Target, a PIN domain-containing protein from Corynebacterium: MRVYFIDTSVLDNLLEIPKKSQDREQVKNDFSKRQSENSRFILPITAVIETGNHIAQLSDGQVRRAIAEKFSQMLELTAQRQAPWILHDFQWNKEFITELISQHRAGQTMVELMMQQVGGGDLCILTERELYRRATGITAEVWTYDTMLASST

Starting design, a minibinder of 92 residues: QSLKEIRDLLKKFKKNRKHNPKFFQALDSAFEKFVAKKDDDDDDDAAADAADADEAADAFIRKVIFFFFLYFFFLDDDDEDDFIEEVEKYFS

In silico complex, binder last:
Amino acid sequence: MRVYFIDTSVLDNLLEIPKKSQDREQVKNDFSKRQSENSRFILPITAVIETGNHIAQLSDGQVRRAIAEKFSQMLELTAQRQAPWILHDFQWNKEFITELISQHRAGQTMVELMMQQVGGGDLCILTERELYRRATGITAEVWTYDTMLASST
Amino acid sequence: QSLKEIRDLLKKFKKNRKHNPKFFQALDSAFEKFVAKKDDDDDDDAAADAADADEAADAFIRKVIFFFFLYFFFLDDDDEDDFIEEVEKYFS
Repeated sequence: MRVYFIDTSVLDNLLEIPKKSQDREQVKNDFSKRQSENSRFILPITAVIETGNHIAQLSDGQVRRAIAEKFSQMLELTAQRQAPWILHDFQWNKEFITELISQHRAGQTMVELMMQQVGGGDLCILTERELYRRATGITAEVWTYDTMLASST
Repeated sequence: QSLKEIRDLLKKFKKNRKHNPKFFQALDSAFEKFVAKKDDDDDDDAAADAADADEAADAFIRKVIFFFFLYFFFLDDDDEDDFIEEVEKYFS
């Protein structure tokens, strides 16, 4: 069974966020393929936060409202377990923070990765993935269209 | 029980969204085929088949959620007939 952590680029394309949705056809094709392979999907909180920031930064008020309403509907479906992904049930606790700082499987610490300009959101996804692996034995993949994040996974 | 969950899901999707009747006709037809196949395959070994029936219903529910989600977020008006054909093919 394959499990994917969905990053912000997937949500940007799903919502047709201006200048951030040029990969929409590829996202549609990859979604269909992975669904047909019986894959599972996880929506991490950093994808929600970053997508929300992208929407709030839109300058056109009509476009911003329309996309914000779609995002709200998407999150409502997620809360009702009527989206194709689930939420990762992890604890914001000492174990999370310890792994975030140490990044055991990367072979480099958080500080070293940030010196290479790896963002906090990316580090949180990698941390959630490691905690998911510890709990389930499954090494999840990161589903992204950001080539820098894809190279780091 | 699992069939009731599927019926309730379809009813909720129809109620909460404006929709093309053809799309929801495709989902209803897929559900009717799912129900008909279950009746033909099972002759009262309910205890032994309960876990398999729940797994089949879960798989069907995930397919319905997936296509409803694609319909809501990915479908452009010009692509609707092609999308509905894909839905019908996927469930056939």

The site lies mainly on the target's helices and loops. Its hydrophobic residues include Leu14, Phe31, Met74, Leu77 and Trp85, and its polar ones include Arg24, Lys28, Asn38 and Arg40. The binder faces it chiefly with helix 3. Every structure and outcome here is computed, and no binding has been measured.

## Round 1: position 52

Asp52Ser removes a charge from a part of helix 3 that makes no lasting contact with the target. The prediction comes out level with the starting design. Serine makes no contact either, which probably explains the tie, and the mutation is dropped.

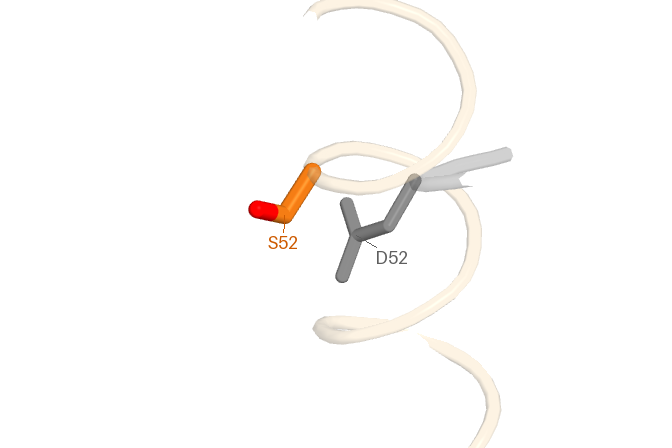
Asp52Ser, with no target residue close enough to draw; close-ups show old side chains in gray, new ones in orange and target residues in blue. These views use one predicted model apiece and draw its polar contacts as dashes; the text counts only contacts that most of the models share.

## Round 2: position 3

Leu3Glu puts a charge in helix 1, where the leucine lies clear of the target. Again the prediction is about even, and leucine stays. Glutamate finds no partner, and binder Lys12 loses its hydrogen bond to target Gln80 at no apparent cost.

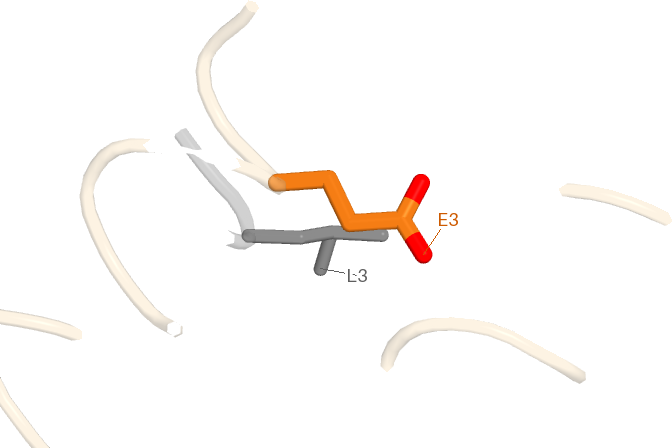
Leu3Glu, with no target residue in range.

## Round 3: positions 74 and 86

In Phe74Tyr/Glu86Asp, the original ring in helix 3 rests against target Leu14, Arg24 and Lys28, while the glutamate in helix 4 makes no steady contact. The pair ties in the prediction and is set aside. Tyrosine keeps the same neighbors, suggesting that its hydroxyl is tolerated but adds little.

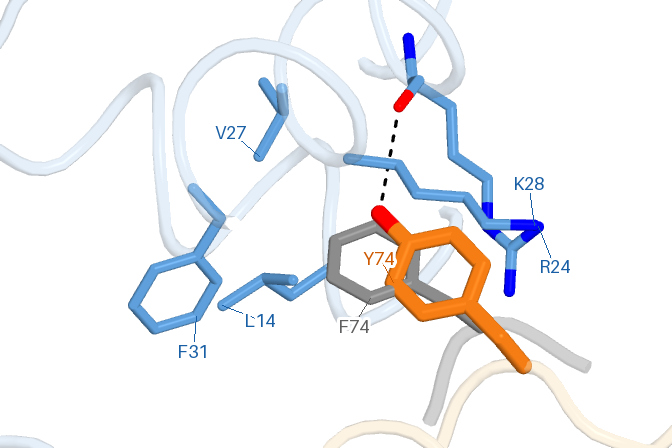
Phe74Tyr with target Leu14, Arg24, Lys28 and Phe31.

## Round 4: positions 17 and 90

Arg17Asn/Tyr90Thr changes a loop residue away from the interface and a helix 4 tyrosine that leans on target Ser36. This design comes out ahead in the prediction and becomes the best design so far. Neither new residue holds a target contact, but binder Phe68 now meets target Leu77 and binder Phe72 meets target Lys70. Helix 3 may settle more favorably, though neither mutation can be credited alone.

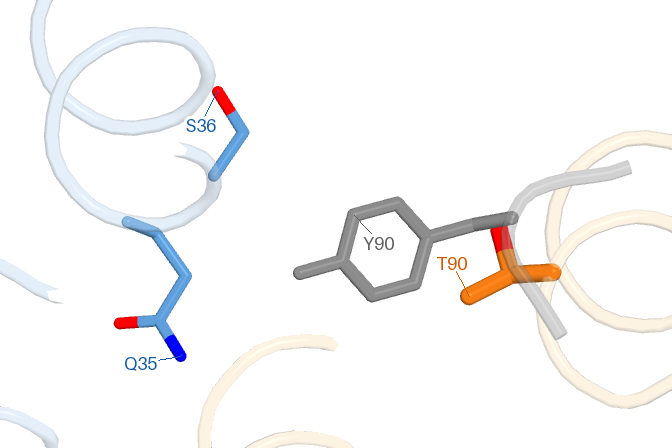
Tyr90Thr with target Gln35 and Ser36.

## Round 5: positions 13 and 74

Phe13Leu/Phe74Asn removes two rings, one against target Gln82 and the other against target Leu14, Arg24 and Lys28. The prediction is essentially unchanged, and the pair is not kept. Leu13 only grazes target Gln82, and Asn74 only grazes target Arg24. Neighbors may compensate, since binder Leu75 reaches target Leu14 and binder Phe73 gains target Lys70 and Leu77.

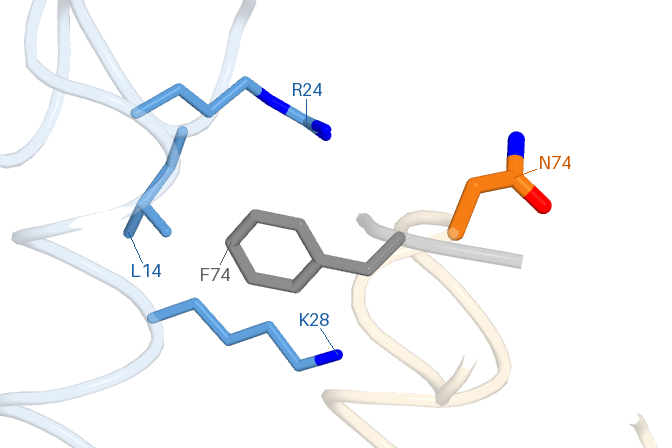
Phe74Asn with target Leu14, Arg24 and Lys28.

## Round 6: positions 70 and 73

Leu70Ile/Phe73Tyr alters helix 3, where the leucine brushes target Lys28 and Ser32 and the phenylalanine lies against target Leu14, Leu15 and Met74. The result is a predicted draw, so neither is adopted. Ile70 packs against target Lys28 and Phe31, and Tyr73 hydrogen-bonds to the target backbone at Lys70 and Met74. Binder Phe69, however, lets go of target Leu14 and Phe31, so gains and losses may cancel.

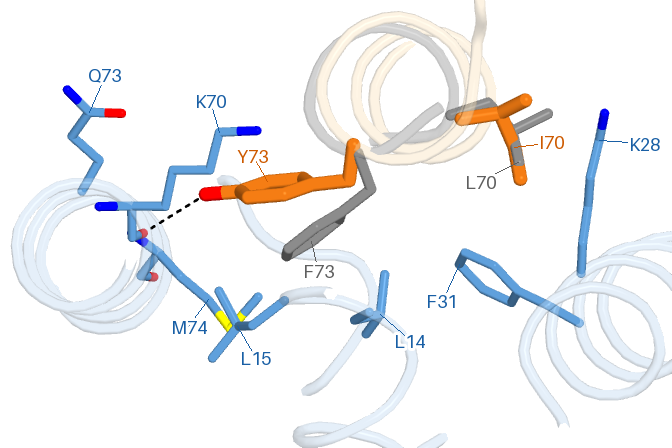
Leu70Ile/Phe73Tyr with target Leu14, Leu15, Lys28, Phe31, Lys70 and Met74.

## Round 7: positions 62 and 66

Arg62Leu/Phe66Met replaces an arginine lying against target Arg40 and a ring that covers target Phe31, Ser32 and Gln35. The design comes out far behind in the prediction and is discarded. No reliable binding arrangement emerges, so new contacts cannot be read. Although two neighboring positive charges might be expected to repel, the arginine, the ring or both seem to help locate helix 3.

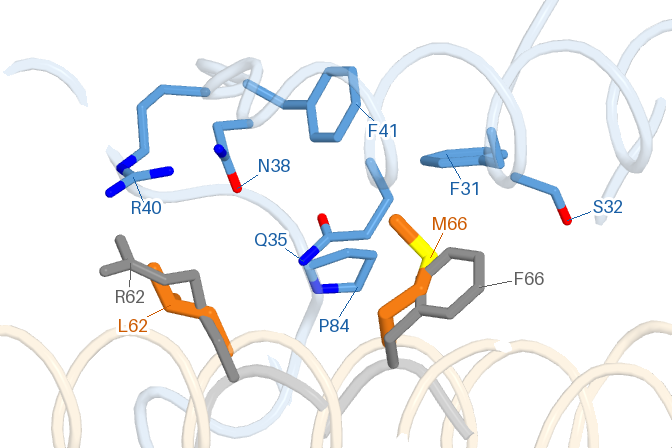
Arg62Leu/Phe66Met with target Phe31, Ser32, Gln35, Asn38 and Arg40.

## Round 8: positions 62 and 73

Arg62Ala/Phe73Ile shortens the residue beside target Arg40 and removes the ring against target Leu14, Leu15 and Met74. The prediction puts it behind the best design so far, which stands. Ala62 just reaches target Gln35, and Ile73 only skims target Lys70 and Met74. Smaller side chains probably leave these patches underfilled, though their shares of the loss are unknown.

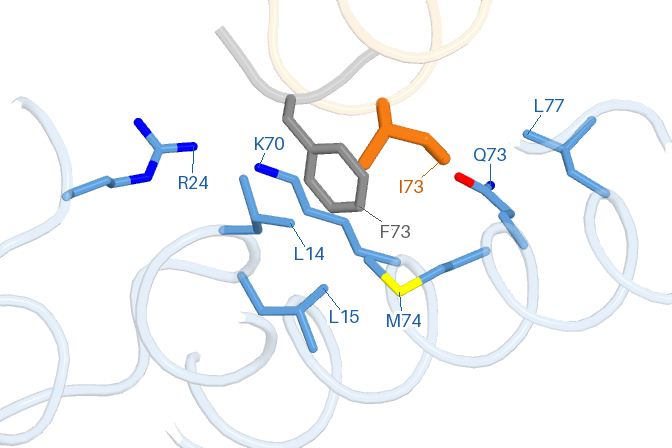
Phe73Ile with target Leu14, Leu15, Lys70 and Met74.

## Round 9: position 70

Leu70Met changes only the residue that brushes target Lys28 and Ser32. It comes out ahead in the prediction and is carried forward. Methionine packs against target Lys28 and Phe31, and the binder shifts, bringing its Leu9 and Phe69 onto target Leu77. Isoleucine reached the same two residues in a design that only tied, so the advantage may lie in the repositioning that a flexible, unbranched chain allows.

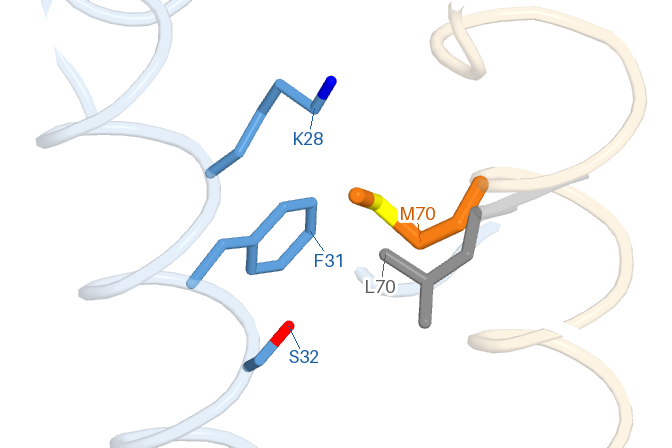
Leu70Met with target Lys28, Phe31 and Ser32.

## Round 10: positions 5, 62 and 70

In Glu5Lys/Arg62Glu/Met70Val, the original glutamate grazes target Gln82, the arginine lies against target Arg40 and hydrogen-bonds to target Asn38, and the methionine contacts target Lys28 and Phe31. The trio falls behind in the prediction and is dropped. Glu62 forms no salt bridge with target Arg40 despite the opposite charge, and only brushes target Gln35. Lys5 and Val70 hold no contacts, so lost reach at 62 and 70 is a plausible cause.

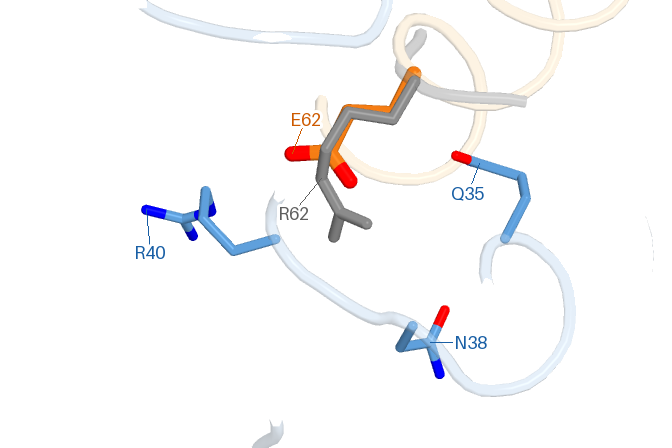
Arg62Glu with target Gln35, Asn38 and Arg40.

## Round 11: positions 47, 48 and 65

Ala47Lys/Ala48Asp/Ile65Leu changes two loop alanines clear of the target and a helix 3 isoleucine resting on target Gln82, Ala83 and Pro84. The prediction places it ahead, making it the best design so far. Leu65 keeps target Gln82 and Ala83, the new charges find no target partner, and binder Phe74 gains a backbone hydrogen bond with target Lys28. Leucine's greater preference for helices may help, but the three effects cannot be separated.

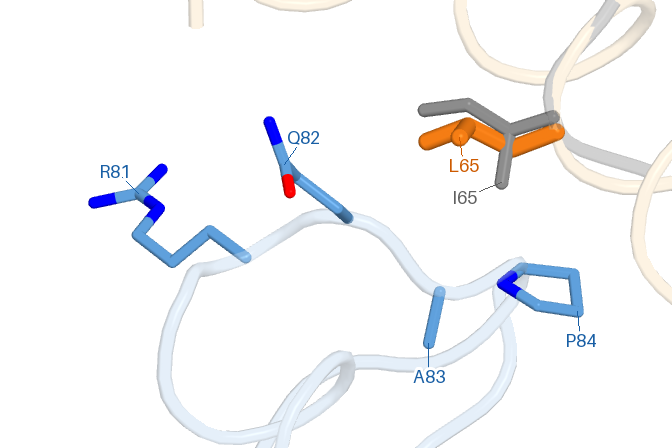
Ile65Leu with target Gln82, Ala83 and Pro84.

## Round 12: positions 20, 59 and 66

Asn20Thr/Ala59Ile/Phe66Tyr alters a loop residue outside the interface, an alanine grazing target Asn38, and the ring on target Phe31, Ser32 and Gln35. This variant comes out far behind in the prediction and is not kept. Tyr66 retains its neighbors and adds a hydrogen bond to the backbone of target Ser32. Ile59 presses against target Asn38, which loses its hydrogen bond to binder Arg62. Crowding there, or a poorly accommodated hydroxyl, could be responsible.

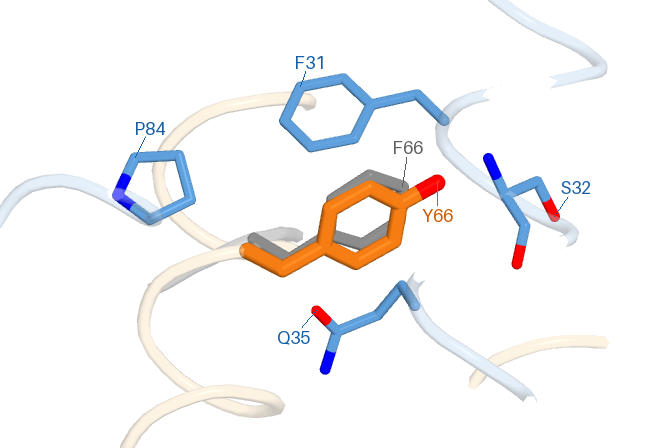
Phe66Tyr with target Phe31, Ser32 and Gln35.

## Round 13: positions 51 and 74

Ala51Glu/Phe74Glu adds two negative charges to helix 3. The alanine has no target partner, while the ring contacts target Leu14 and Met74. In the prediction the pair comes out behind, and it is rejected. Glu51 stays clear of the target, and Glu74 merely brushes target Arg24. Since asparagine was tolerated at 74 in an earlier design, placing a charge beside hydrophobic residues may matter more than losing the ring.

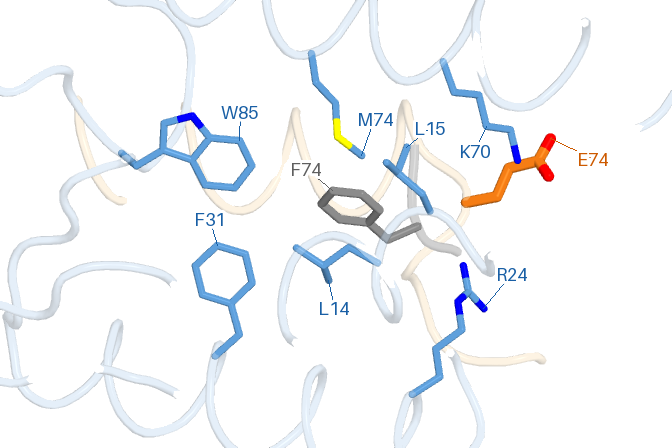
Phe74Glu with target Leu14, Leu15, Arg24 and Met74.

## Round 14: positions 5, 13 and 65

Glu5Arg/Phe13Met/Leu65Ser replaces residues that respectively graze target Gln82, rest on target Leu77, and cover target Gln82 and Ala83. The prediction leaves this design far behind, and it is abandoned. Arg5 has no partner, Met13 meets target Gln82, and Ser65 keeps only target Ala83. Binder Asp58 also loses its salt bridge with target Arg40. Serine is small, polar and less suited to helices, making it a likely but unproven contributor.

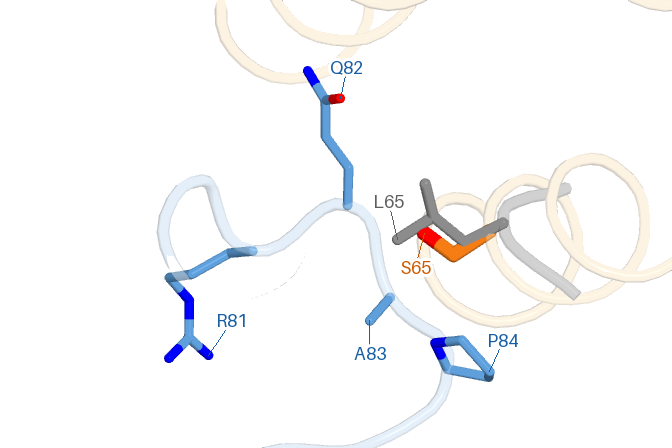
Leu65Ser with target Gln82, Ala83 and Pro84.

## Round 15: position 51

Ala51Glu now appears alone, at a position with no steady target contact. It comes out level in the prediction and is not retained. The glutamate remains away from the interface, which points to Phe74Glu as the source of the loss in round 13.

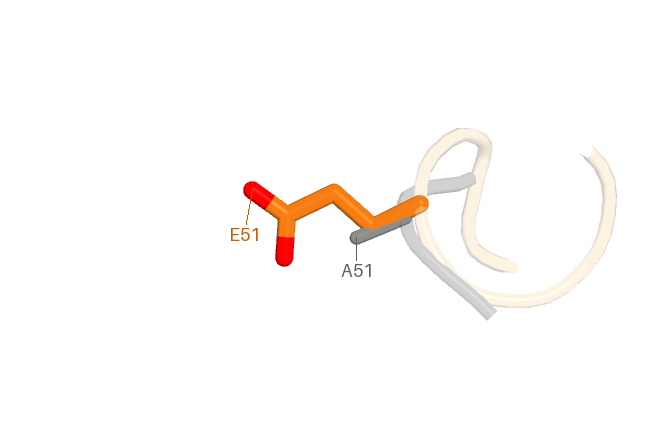
Ala51Glu, with no target residue nearby.

## Round 16: position 24

Phe24Glu replaces a ring in the binder's helix 2 that has no lasting target contact. The design comes out far behind in the prediction, so phenylalanine stays. Glutamate does not reach the target either, yet binder Leu9 and Phe68 both lose target Leu77. The ring may support the binder's own core, which a charge would disturb.

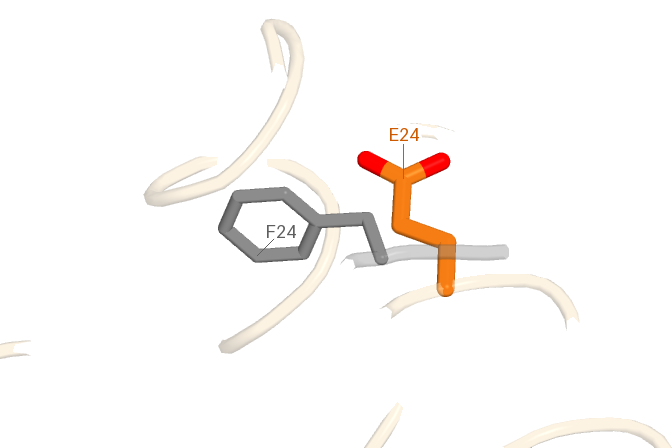
Phe24Glu, with no target residue close enough to show.

## What the target wants

The best design overall is the one from round 11, which carries Arg17Asn/Ala47Lys/Ala48Asp/Ile65Leu/Leu70Met/Tyr90Thr. It comes out far ahead of the start in the prediction, with a confidently modelled interface.

Final design: QSLKEIRDLLKKFKKNNKHNPKFFQALDSAFEKFVAKKDDDDDDDAKDDAADADEAADAFIRKVLFFFFMYFFFLDDDDEDDFIEEVEKTFS

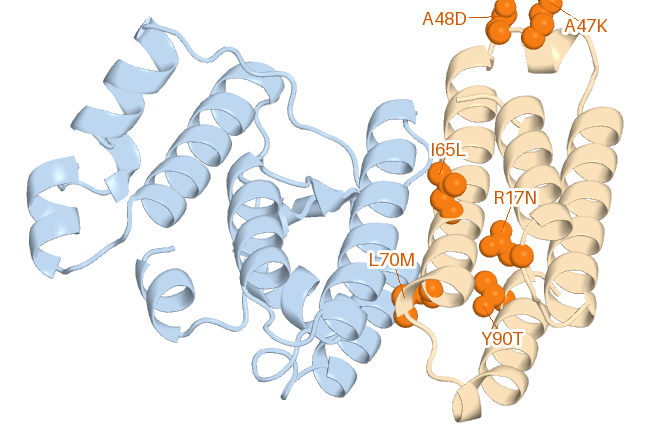
The whole final complex, with the target in pale blue, the binder in pale orange and the side chains that differ from the start as orange spheres.

The predictions favor a large hydrophobic face on the binder's helix 3. Phe66 and the flexible Met70 cover target Phe31, and Leu65 rests on target Gln82 and Ala83. Phe69 spans target Met74, Leu77, Ala83, Pro84 and Trp85, while Phe68, Leu9 and Phe13 also meet target Leu77. An aromatic ring suits position 73, against target Met74 and Leu77. Position 74, beside target Leu14, tolerates several uncharged side chains.

Polar contacts border this face. Binder Arg62 hydrogen-bonds to target Asn38, binder Asp58 pairs with target Arg40, and binder Asp76 pairs with target Arg24 and Lys28, although neither aspartate is tested by mutation.

The predictions favor keeping Arg62 and Phe66, since every design that replaces either falls behind, though always alongside other mutations. With the same caveat, they argue against serine at 65, valine at 70 and isoleucine at 73. The clearest changes to avoid are a negative charge at 74 and glutamate in place of Phe24, a residue that appears to matter without touching the target.